User: The target is the putative catalytic core domain of a Clostridium MazG NTP pyrophosphohydrolase, and the binder is a nanobody.

Target sequence: MELYKVYVSYKELNKEYVEYIEGILDKKIQDNSDIKITEKLNKFKNAFEELKVKSDEIDIDEKDKENLKDLQYLIVDAIFISYDLINFYTNNHIERFKMRITNYINKIRRVEHNLI

Starting nanobody: QVQLVESGGGLVQAGGTLKLSCAASGSIFSFLVMAWYRQAPGKQRELVASILLGVKPNYADSVKGRFTISKDNAENTLYLRMNSLKPEDTAVYYCKAARLRGSGAYAYWGQGTQVTVSS

Computed backbone of the complex, before any changes:
């Protein structure tokens, strides 16, 4: 898969992800009782992991290696937040769960602002 | 340090053609996105054209079919070819380059080049 296709796939997936986790904040949840949250977060985590594998398979030109490396950082960051969110939610660390979401959304907004 | 320097602006009559250049100085880096923006007096800066990974161009509706963005990777130079120029194209044109670094994104801007289109 070409670097462009992986980047577009990442943008589309991360847009859905940000919309989903932002929606959780809007619901102002108080506990870890919603099993659908962990199920959905796992689905997103698995999708990002699959995209990381696809990115590793790119036959990359030398001029694009730094862009690929930096895109892979973003994909891995999405994987790590997904693990953190599942862990915080299942262990009823609801304030850490909400803070982690907020910090990720703010980071993604800054990234998007600088890219266009 | 990334420095962007625009050139090729000037005064041209309506219907004319200009080609803008944006050269990077210092170390040469691959950029994820390169773009041209413009700002007319009293107006907000607006996107004119962008190119993603040197492959996928995107254009504002007001310039589609008249302007062409292109990038020369060997020269590390971004171009904007402007055909069929109109007085409403009068603006300062800015080059923008953006890249990812780690988990962040960074943008760099040129100082601008004036384009003036007379009736």
């Amino acid at each position: 898969m070409e670097l462009y296709k992986v980047y577009v796939s990442y943008k589309e997936l991360n847009k859905e992800y940000v919309e989903y986790i932002e929606g959780i904040l809007d619901k102002k949840i108080q506990d870890n009782s919603d099993i659908k949250i962990t199920e959905k977060l796992n689905k997103f985590k698995n999708a990002f992991e699959e995209l990381k594998v696809k990115s590793d398979e790119i036959d990359i030109d030398e001029k694009d290696k730094e862009n690929l490396k930096d895109l892979q950082y973003l994909i891995v960051d999405a994987i790590f937040i997904s693990y953190d969110l599942i862990n915080f939610y299942t262990n009823n660390h609801i304030e850490r769960f909400k803070m982690r979401i907020t910090n990720y959304i703010n980071k993604i907004r800054r990234v998007e602002h600088n890219l266009i | 340090q990334v420095q962007l320097v625009e050139s090729g602006g000037g005064l041209v009559q309506a219907g004319g053609t200009l080609k803008l250049s944006c050269a990077a100085s210092g170390s040469i880096f691959s950029f994820l996105v390169m773009a041209w923006y413009r700002q007319a007096p009293g107006k907000q800066r607006e996107l004119v054209a962008s190119i993603l990974l040197g492959v996928k161009p995107n254009y504002a509706d007001s310039v589609k079919g008249r302007f062409t963005i292109s990038k020369d990777n060997a020269e590390n130079t971004l171009y904007l070819r402007m055909n069929s120029l109109k007085p409403e194209d009068t603006a300062v044109y800015y080059c923008k380059a953006a890249r990812l670094r780690g988990s962040g994104a960074y943008a760099y801007w040129g100082q601008g080049t004036q384009v003036t289109v007379s009736s």

Where do they meet?

Expert: On a mostly helical site that includes target residues Y4 and Y7, the stretch from N67 to L74, and the C-terminal L115 and I116. Numbering runs sequentially along each chain, without an antibody scheme. All structures and outcomes here are computed predictions, plausible but unverified by measurement.

User: In the binder's CDR1, L32 rests against target Y7 and L115. Is the L32F variant predicted to bind less or more avidly than the start?

Expert: More avidly, so it becomes the template for further edits. F32 keeps both contacts and adds packing and a backbone hydrogen bond with target N67. The larger ring probably fills this space better.

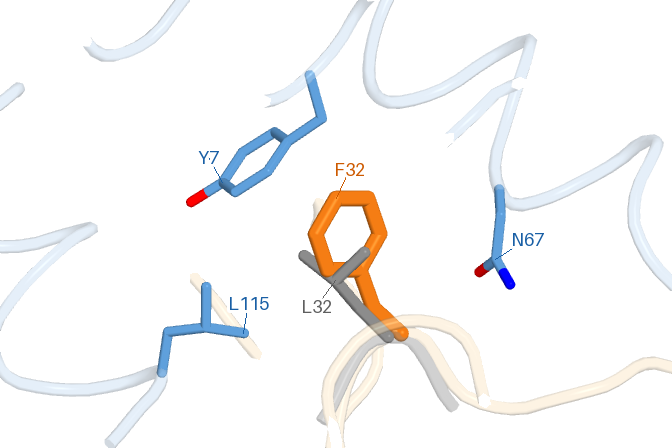
L32F beside target Y7, N67 and L115, with the old side chain gray, the new one orange and target residues blue. Each close-up shows one of several predicted models, with close polar atoms joined by dashes; some don't hold up in repeat predictions, and the text doesn't count them.

User: Binder S30, also in CDR1, makes backbone hydrogen bonds with target K63 and N67. Does S30T undermine the template's predicted binding?

Expert: Yes, it undermines it. T30 keeps only the N67 bond. The added methyl may disturb how the loop lies against the helix.

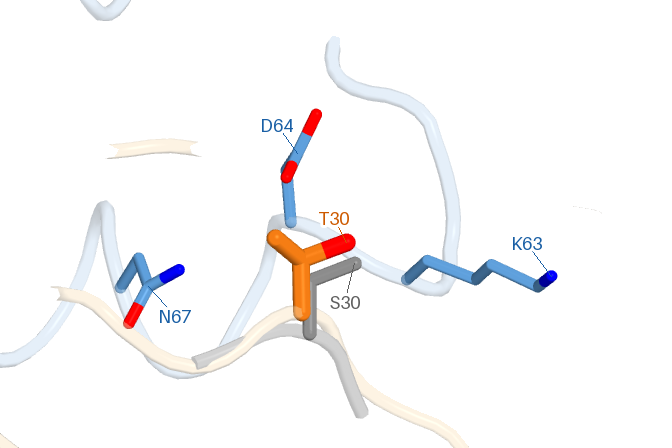
S30T near target K63, D64 and N67.

User: CDR1's V33 touches target L115. If the V33T variant were made, would it lose grip?

Expert: Yes, its modelled grip loosens. T33 hydrogen-bonds to the L115 backbone, but binder S30 loses both its bonds and F29 leaves target E66. A polar group here may unsettle the loop.

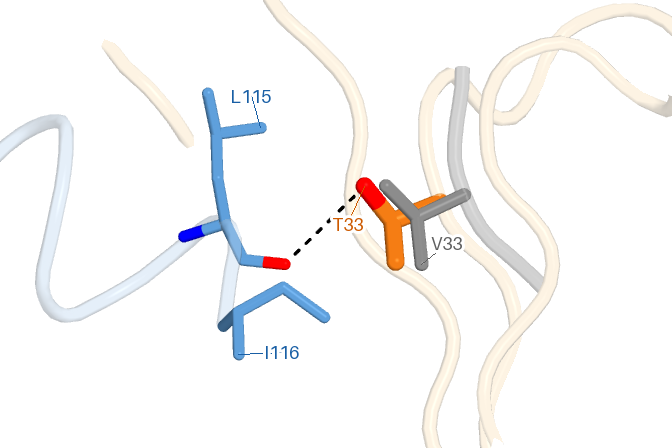
V33T near target L115 and I116.

User: Binder F29 in CDR1 lies on target K63 and E66, and V33 on L115. Assume F29S+V33P were introduced. Is binding predicted to drop?

Expert: Yes, sharply, and no reliable binding arrangement emerges. Removing the ring or constraining the backbone with proline could each be responsible.

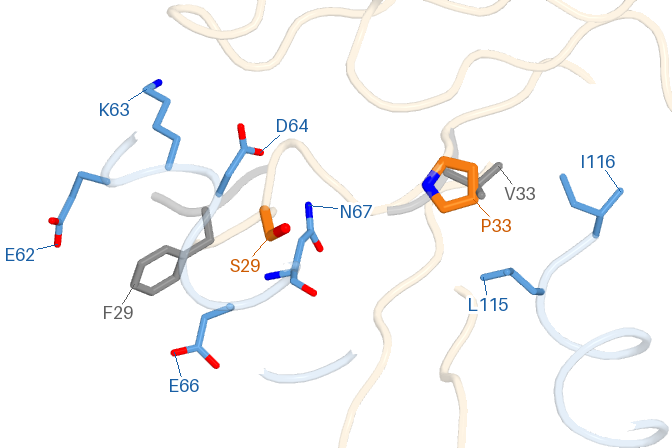
F29S+V33P laid onto the template's pose, near target E62, K63, D64, E66, N67, L115 and I116.

User: Binder F32 contacts target Y7, N67 and L115. Tell me if F32W compromises binding.

Expert: Yes, predicted binding is compromised. W32 also reaches target L71, but the backbone bond to N67 goes, as does binder F29's packing on K63 and E66. Tryptophan seems too bulky to leave the loop in place.

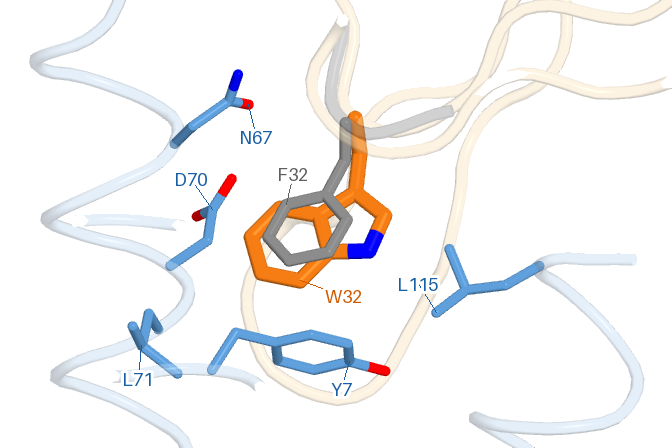
F32W among target Y7, N67, D70, L71 and L115.

User: Binder S30 bonds with target K63 and N67, while neighboring F31 only grazes N67. Is S30G+F31M expected to bind less or more avidly?

Expert: Less avidly. M31 remains peripheral, G30 loses the K63 bond, and binder F29 slips off target E66. Glycine may make the loop too flexible, though either edit could be the cause.

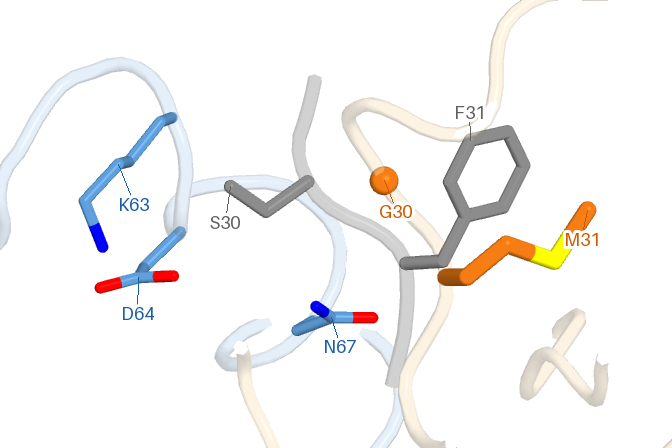
S30G+F31M near target K63, D64 and N67.

User: CDR2's L52 packs against target Y4 and Y7, and CDR3's G102 just brushes Y73 and L74. Does L52F+G102P undermine the template?

Expert: No, it keeps pace in the predictions, and the template stays. F52 adds target I116 and P102 meets D70 and Y73, but binder F29 and N73 lose their contacts with K63 in its earlier form, with N73 now packing there instead of hydrogen-bonding. Gains and losses may cancel.

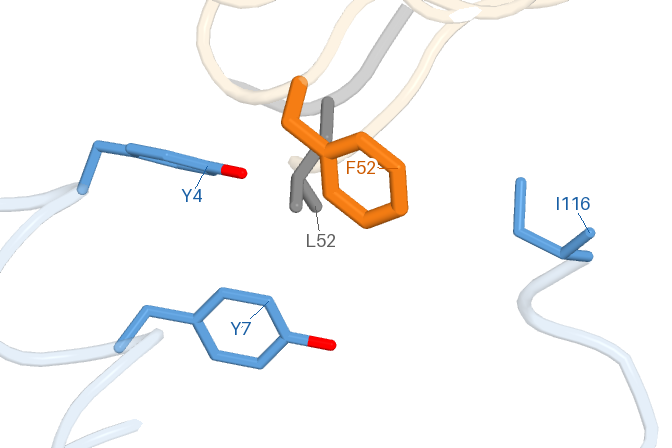
L52F beside target Y4, Y7 and I116.

User: CDR2's K56 leans on target Y4, and CDR3's R101 forms a salt bridge with E66. Would K56E+R101I lose grip?

Expert: No, its predicted grip tightens greatly, and this variant becomes the template. E56 still packs on Y4, hydrogen-bonds to it and forms a salt bridge with target K11. I101 gives up the E66 bridge to lie against D70, Y73 and L74. Charge pairing and nonpolar burial may both help, but their shares can't be separated.

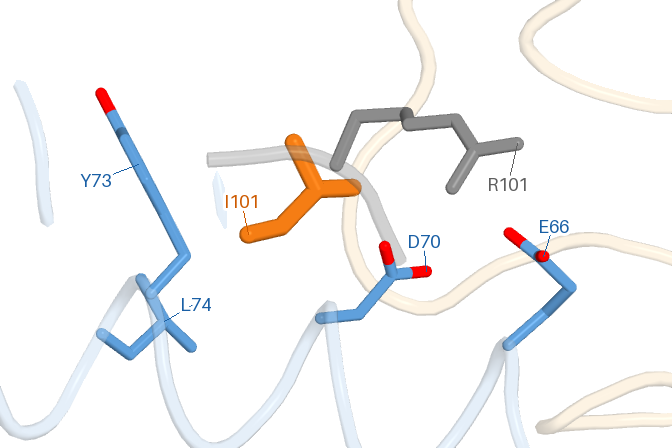
R101I near target E66, D70, Y73 and L74.

User: Binder E56 now engages target Y4 and K11, and I101 covers D70, Y73 and L74. With E56Y+I101R, is binding predicted to drop?

Expert: Yes, steeply, and the nanobody shifts position. Y56 touches target M1 and Y4 without the salt bridge, while the restored R101 hardly reaches D70. Giving up both sets of interactions probably explains the fall.

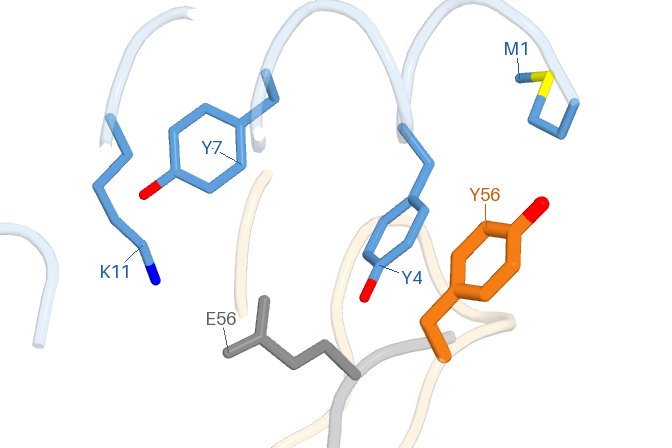
E56Y near target M1, Y4, Y7 and K11.

User: Binder S30 bonds with target K63 and N67, and E56 with Y4 and K11. Tell me if S30E+E56M compromises binding.

Expert: Yes, severely, according to the predictions. E30 loses the K63 bond, and M56 packs on target Y4 and V8 with no polar links. Nonpolar contact may be a poor substitute for the charge pair, although S30E could share the blame.

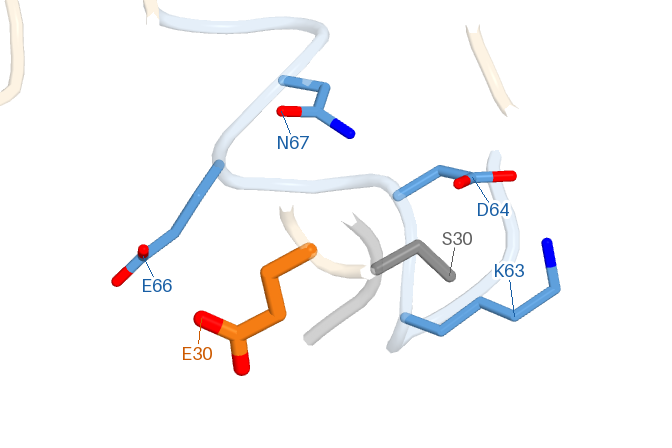
S30E near target K63, D64, E66 and N67.

User: CDR3's L100 nestles among target D70, L71, L74 and L115. Is L100Y predicted to bind less or more avidly?

Expert: Far less avidly, with no dependable placement on the target. This largely nonpolar hollow probably cannot accommodate tyrosine's rigid ring and hydroxyl.

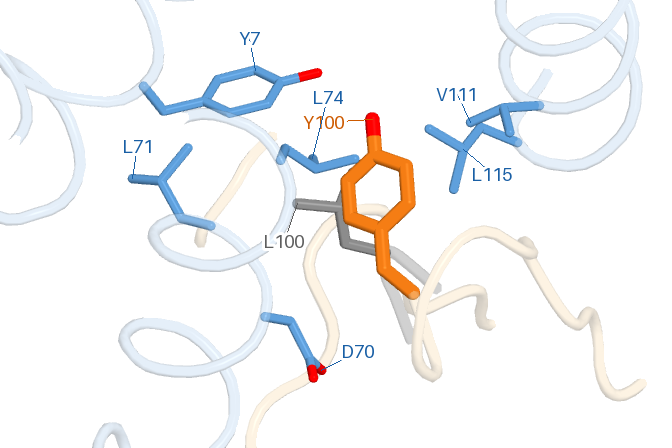
L100Y among target Y7, D70, L71, L74, V111 and L115.

User: CDR2's V55 touches target Y4. Does V55I undermine what the template does well?

Expert: No, predicted binding keeps pace, and the template is unchanged. I55 holds Y4 and reaches target M1, a contact at the chain's tip that seems to add little.

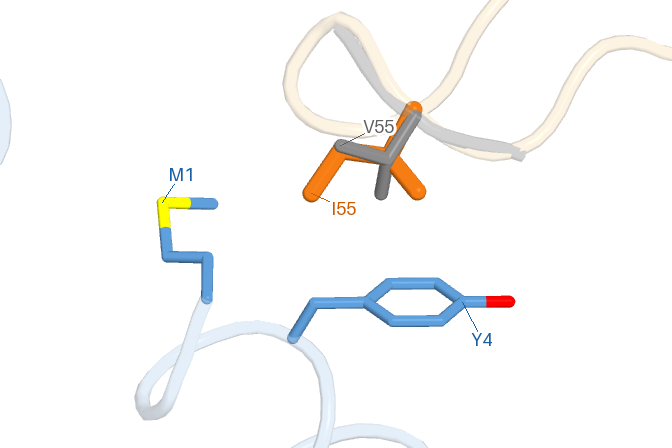
V55I beside target M1 and Y4.

User: Binder S30 bonds with target K63 and N67, and K96, at the base of CDR3, hydrogen-bonds to the I116 backbone. Would S30D+K96R lose grip?

Expert: Yes, its computed grip loosens. D30 loses both bonds, R96 switches to the backbone of target N114, and binder E56 loses its bridge to K11. Aspartate may be unwelcome near acidic D64 and E66, but the arginine could also matter.

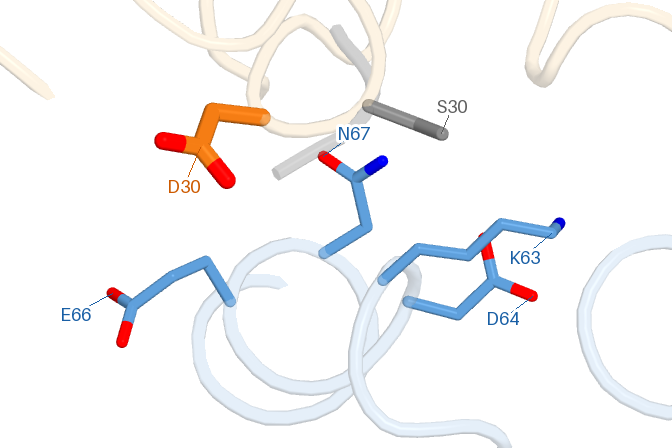
S30D near target K63, D64, E66 and N67.

User: Binder S30 has its bonds to target K63 and N67, and V55 rests on Y4. Assume S30V+V55R were introduced. Is binding predicted to drop?

Expert: Yes, by a lot. Yet V30 keeps both bonds and packs on K63, while R55 keeps Y4 and gains a salt bridge with target E2. Binder F32 loses its backbone bond to N67, but the contacts don't explain so large a fall.

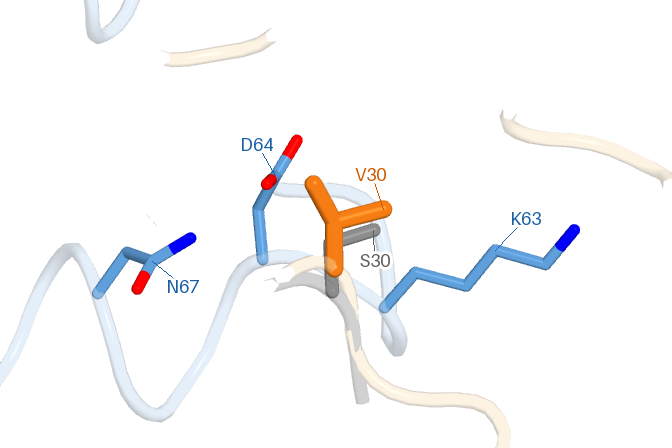
S30V near target K63, D64 and N67.

User: Binder K96 hydrogen-bonds to the backbone of target I116. Tell me if K96E compromises binding.

Expert: Yes, modelled binding is compromised. E96 finds no lasting partner on the target. Glutamate cannot donate lysine's hydrogen bond and may be repelled by the target's C-terminal carboxylate.

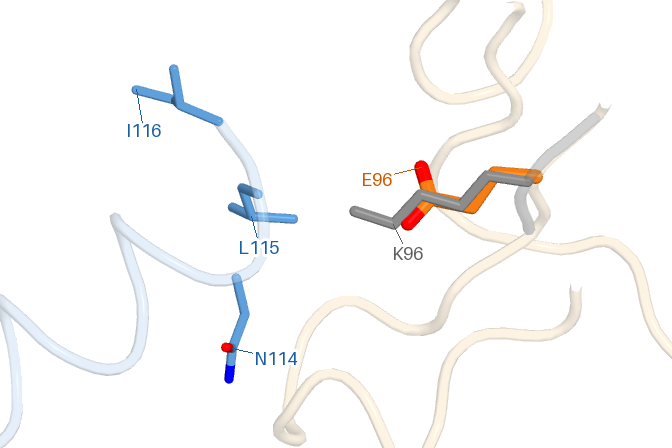
K96E near target N114, L115 and I116.

User: Binder I101 lies against target D70, Y73 and L74. Is I101L expected to bind less or more avidly?

Expert: About equally avidly, so the template keeps isoleucine. L101 retains all three contacts and adds target V111, while binder F29 loses E62. The patch seems to accept either aliphatic shape.

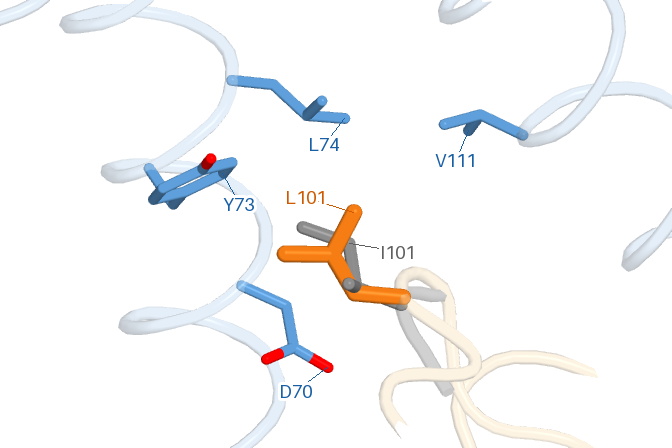
I101L beside target D70, Y73, L74 and V111.

User: Binder F32 contacts target Y7, N67 and L115, and E56 engages Y4 and K11. Does F32L+E56T undermine the template?

Expert: Yes, it badly undermines predicted binding, leaving no trustworthy arrangement of the complex. Leucine already fared worse than phenylalanine at 32, and threonine cannot form the salt bridge, so both edits probably contribute.

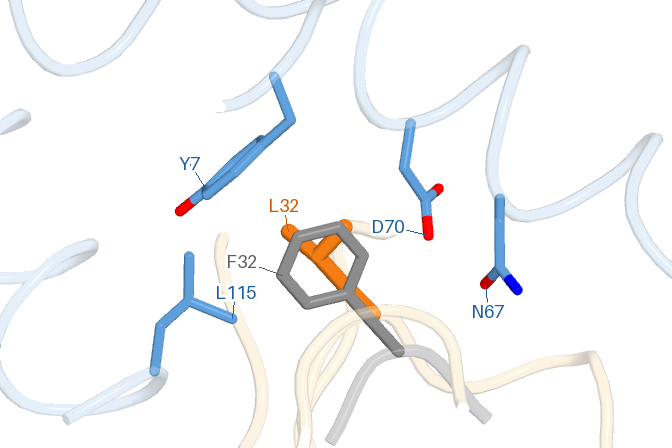
F32L near target Y7, N67, D70 and L115.

User: Which design comes out best, and what does this target want?

Expert: The best is L32F+K56E+R101I, predicted to bind far better than the start, with moderate confidence in its modelled interface.

Final nanobody: QVQLVESGGGLVQAGGTLKLSCAASGSIFSFFVMAWYRQAPGKQRELVASILLGVEPNYADSVKGRFTISKDNAENTLYLRMNSLKPEDTAVYYCKAARLIGSGAYAYWGQGTQVTVSS

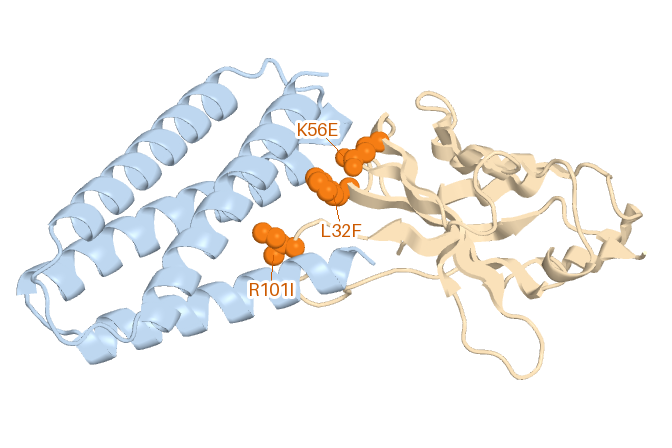
The final complex, with the target pale blue, the binder pale orange and side chains that differ from the start as orange spheres.

The predictions favor closely fitted nonpolar side chains at the center: phenylalanine at binder position 32 against target Y7, N67 and L115, leucine at 100 beside L71, L74 and L115, and isoleucine or leucine at 101 against Y73 and L74.

Around these, they favor binder E56 paired with target Y4 and K11, though that position only ever changes alongside another, and K96 bonded to the I116 backbone. In CDR1 they favor keeping F29, S30 and V33; every variant replacing S30 fares worse, although only S30T isolates it. Position 55 accepts valine or isoleucine against target Y4.

They disfavor oversized rings such as tryptophan at 32 or tyrosine at 100, threonine at 30 or 33, and an acid at 96. Extra contacts alone do not reliably improve predicted binding, especially when they come at the cost of CDR1's backbone bonds to the target helix.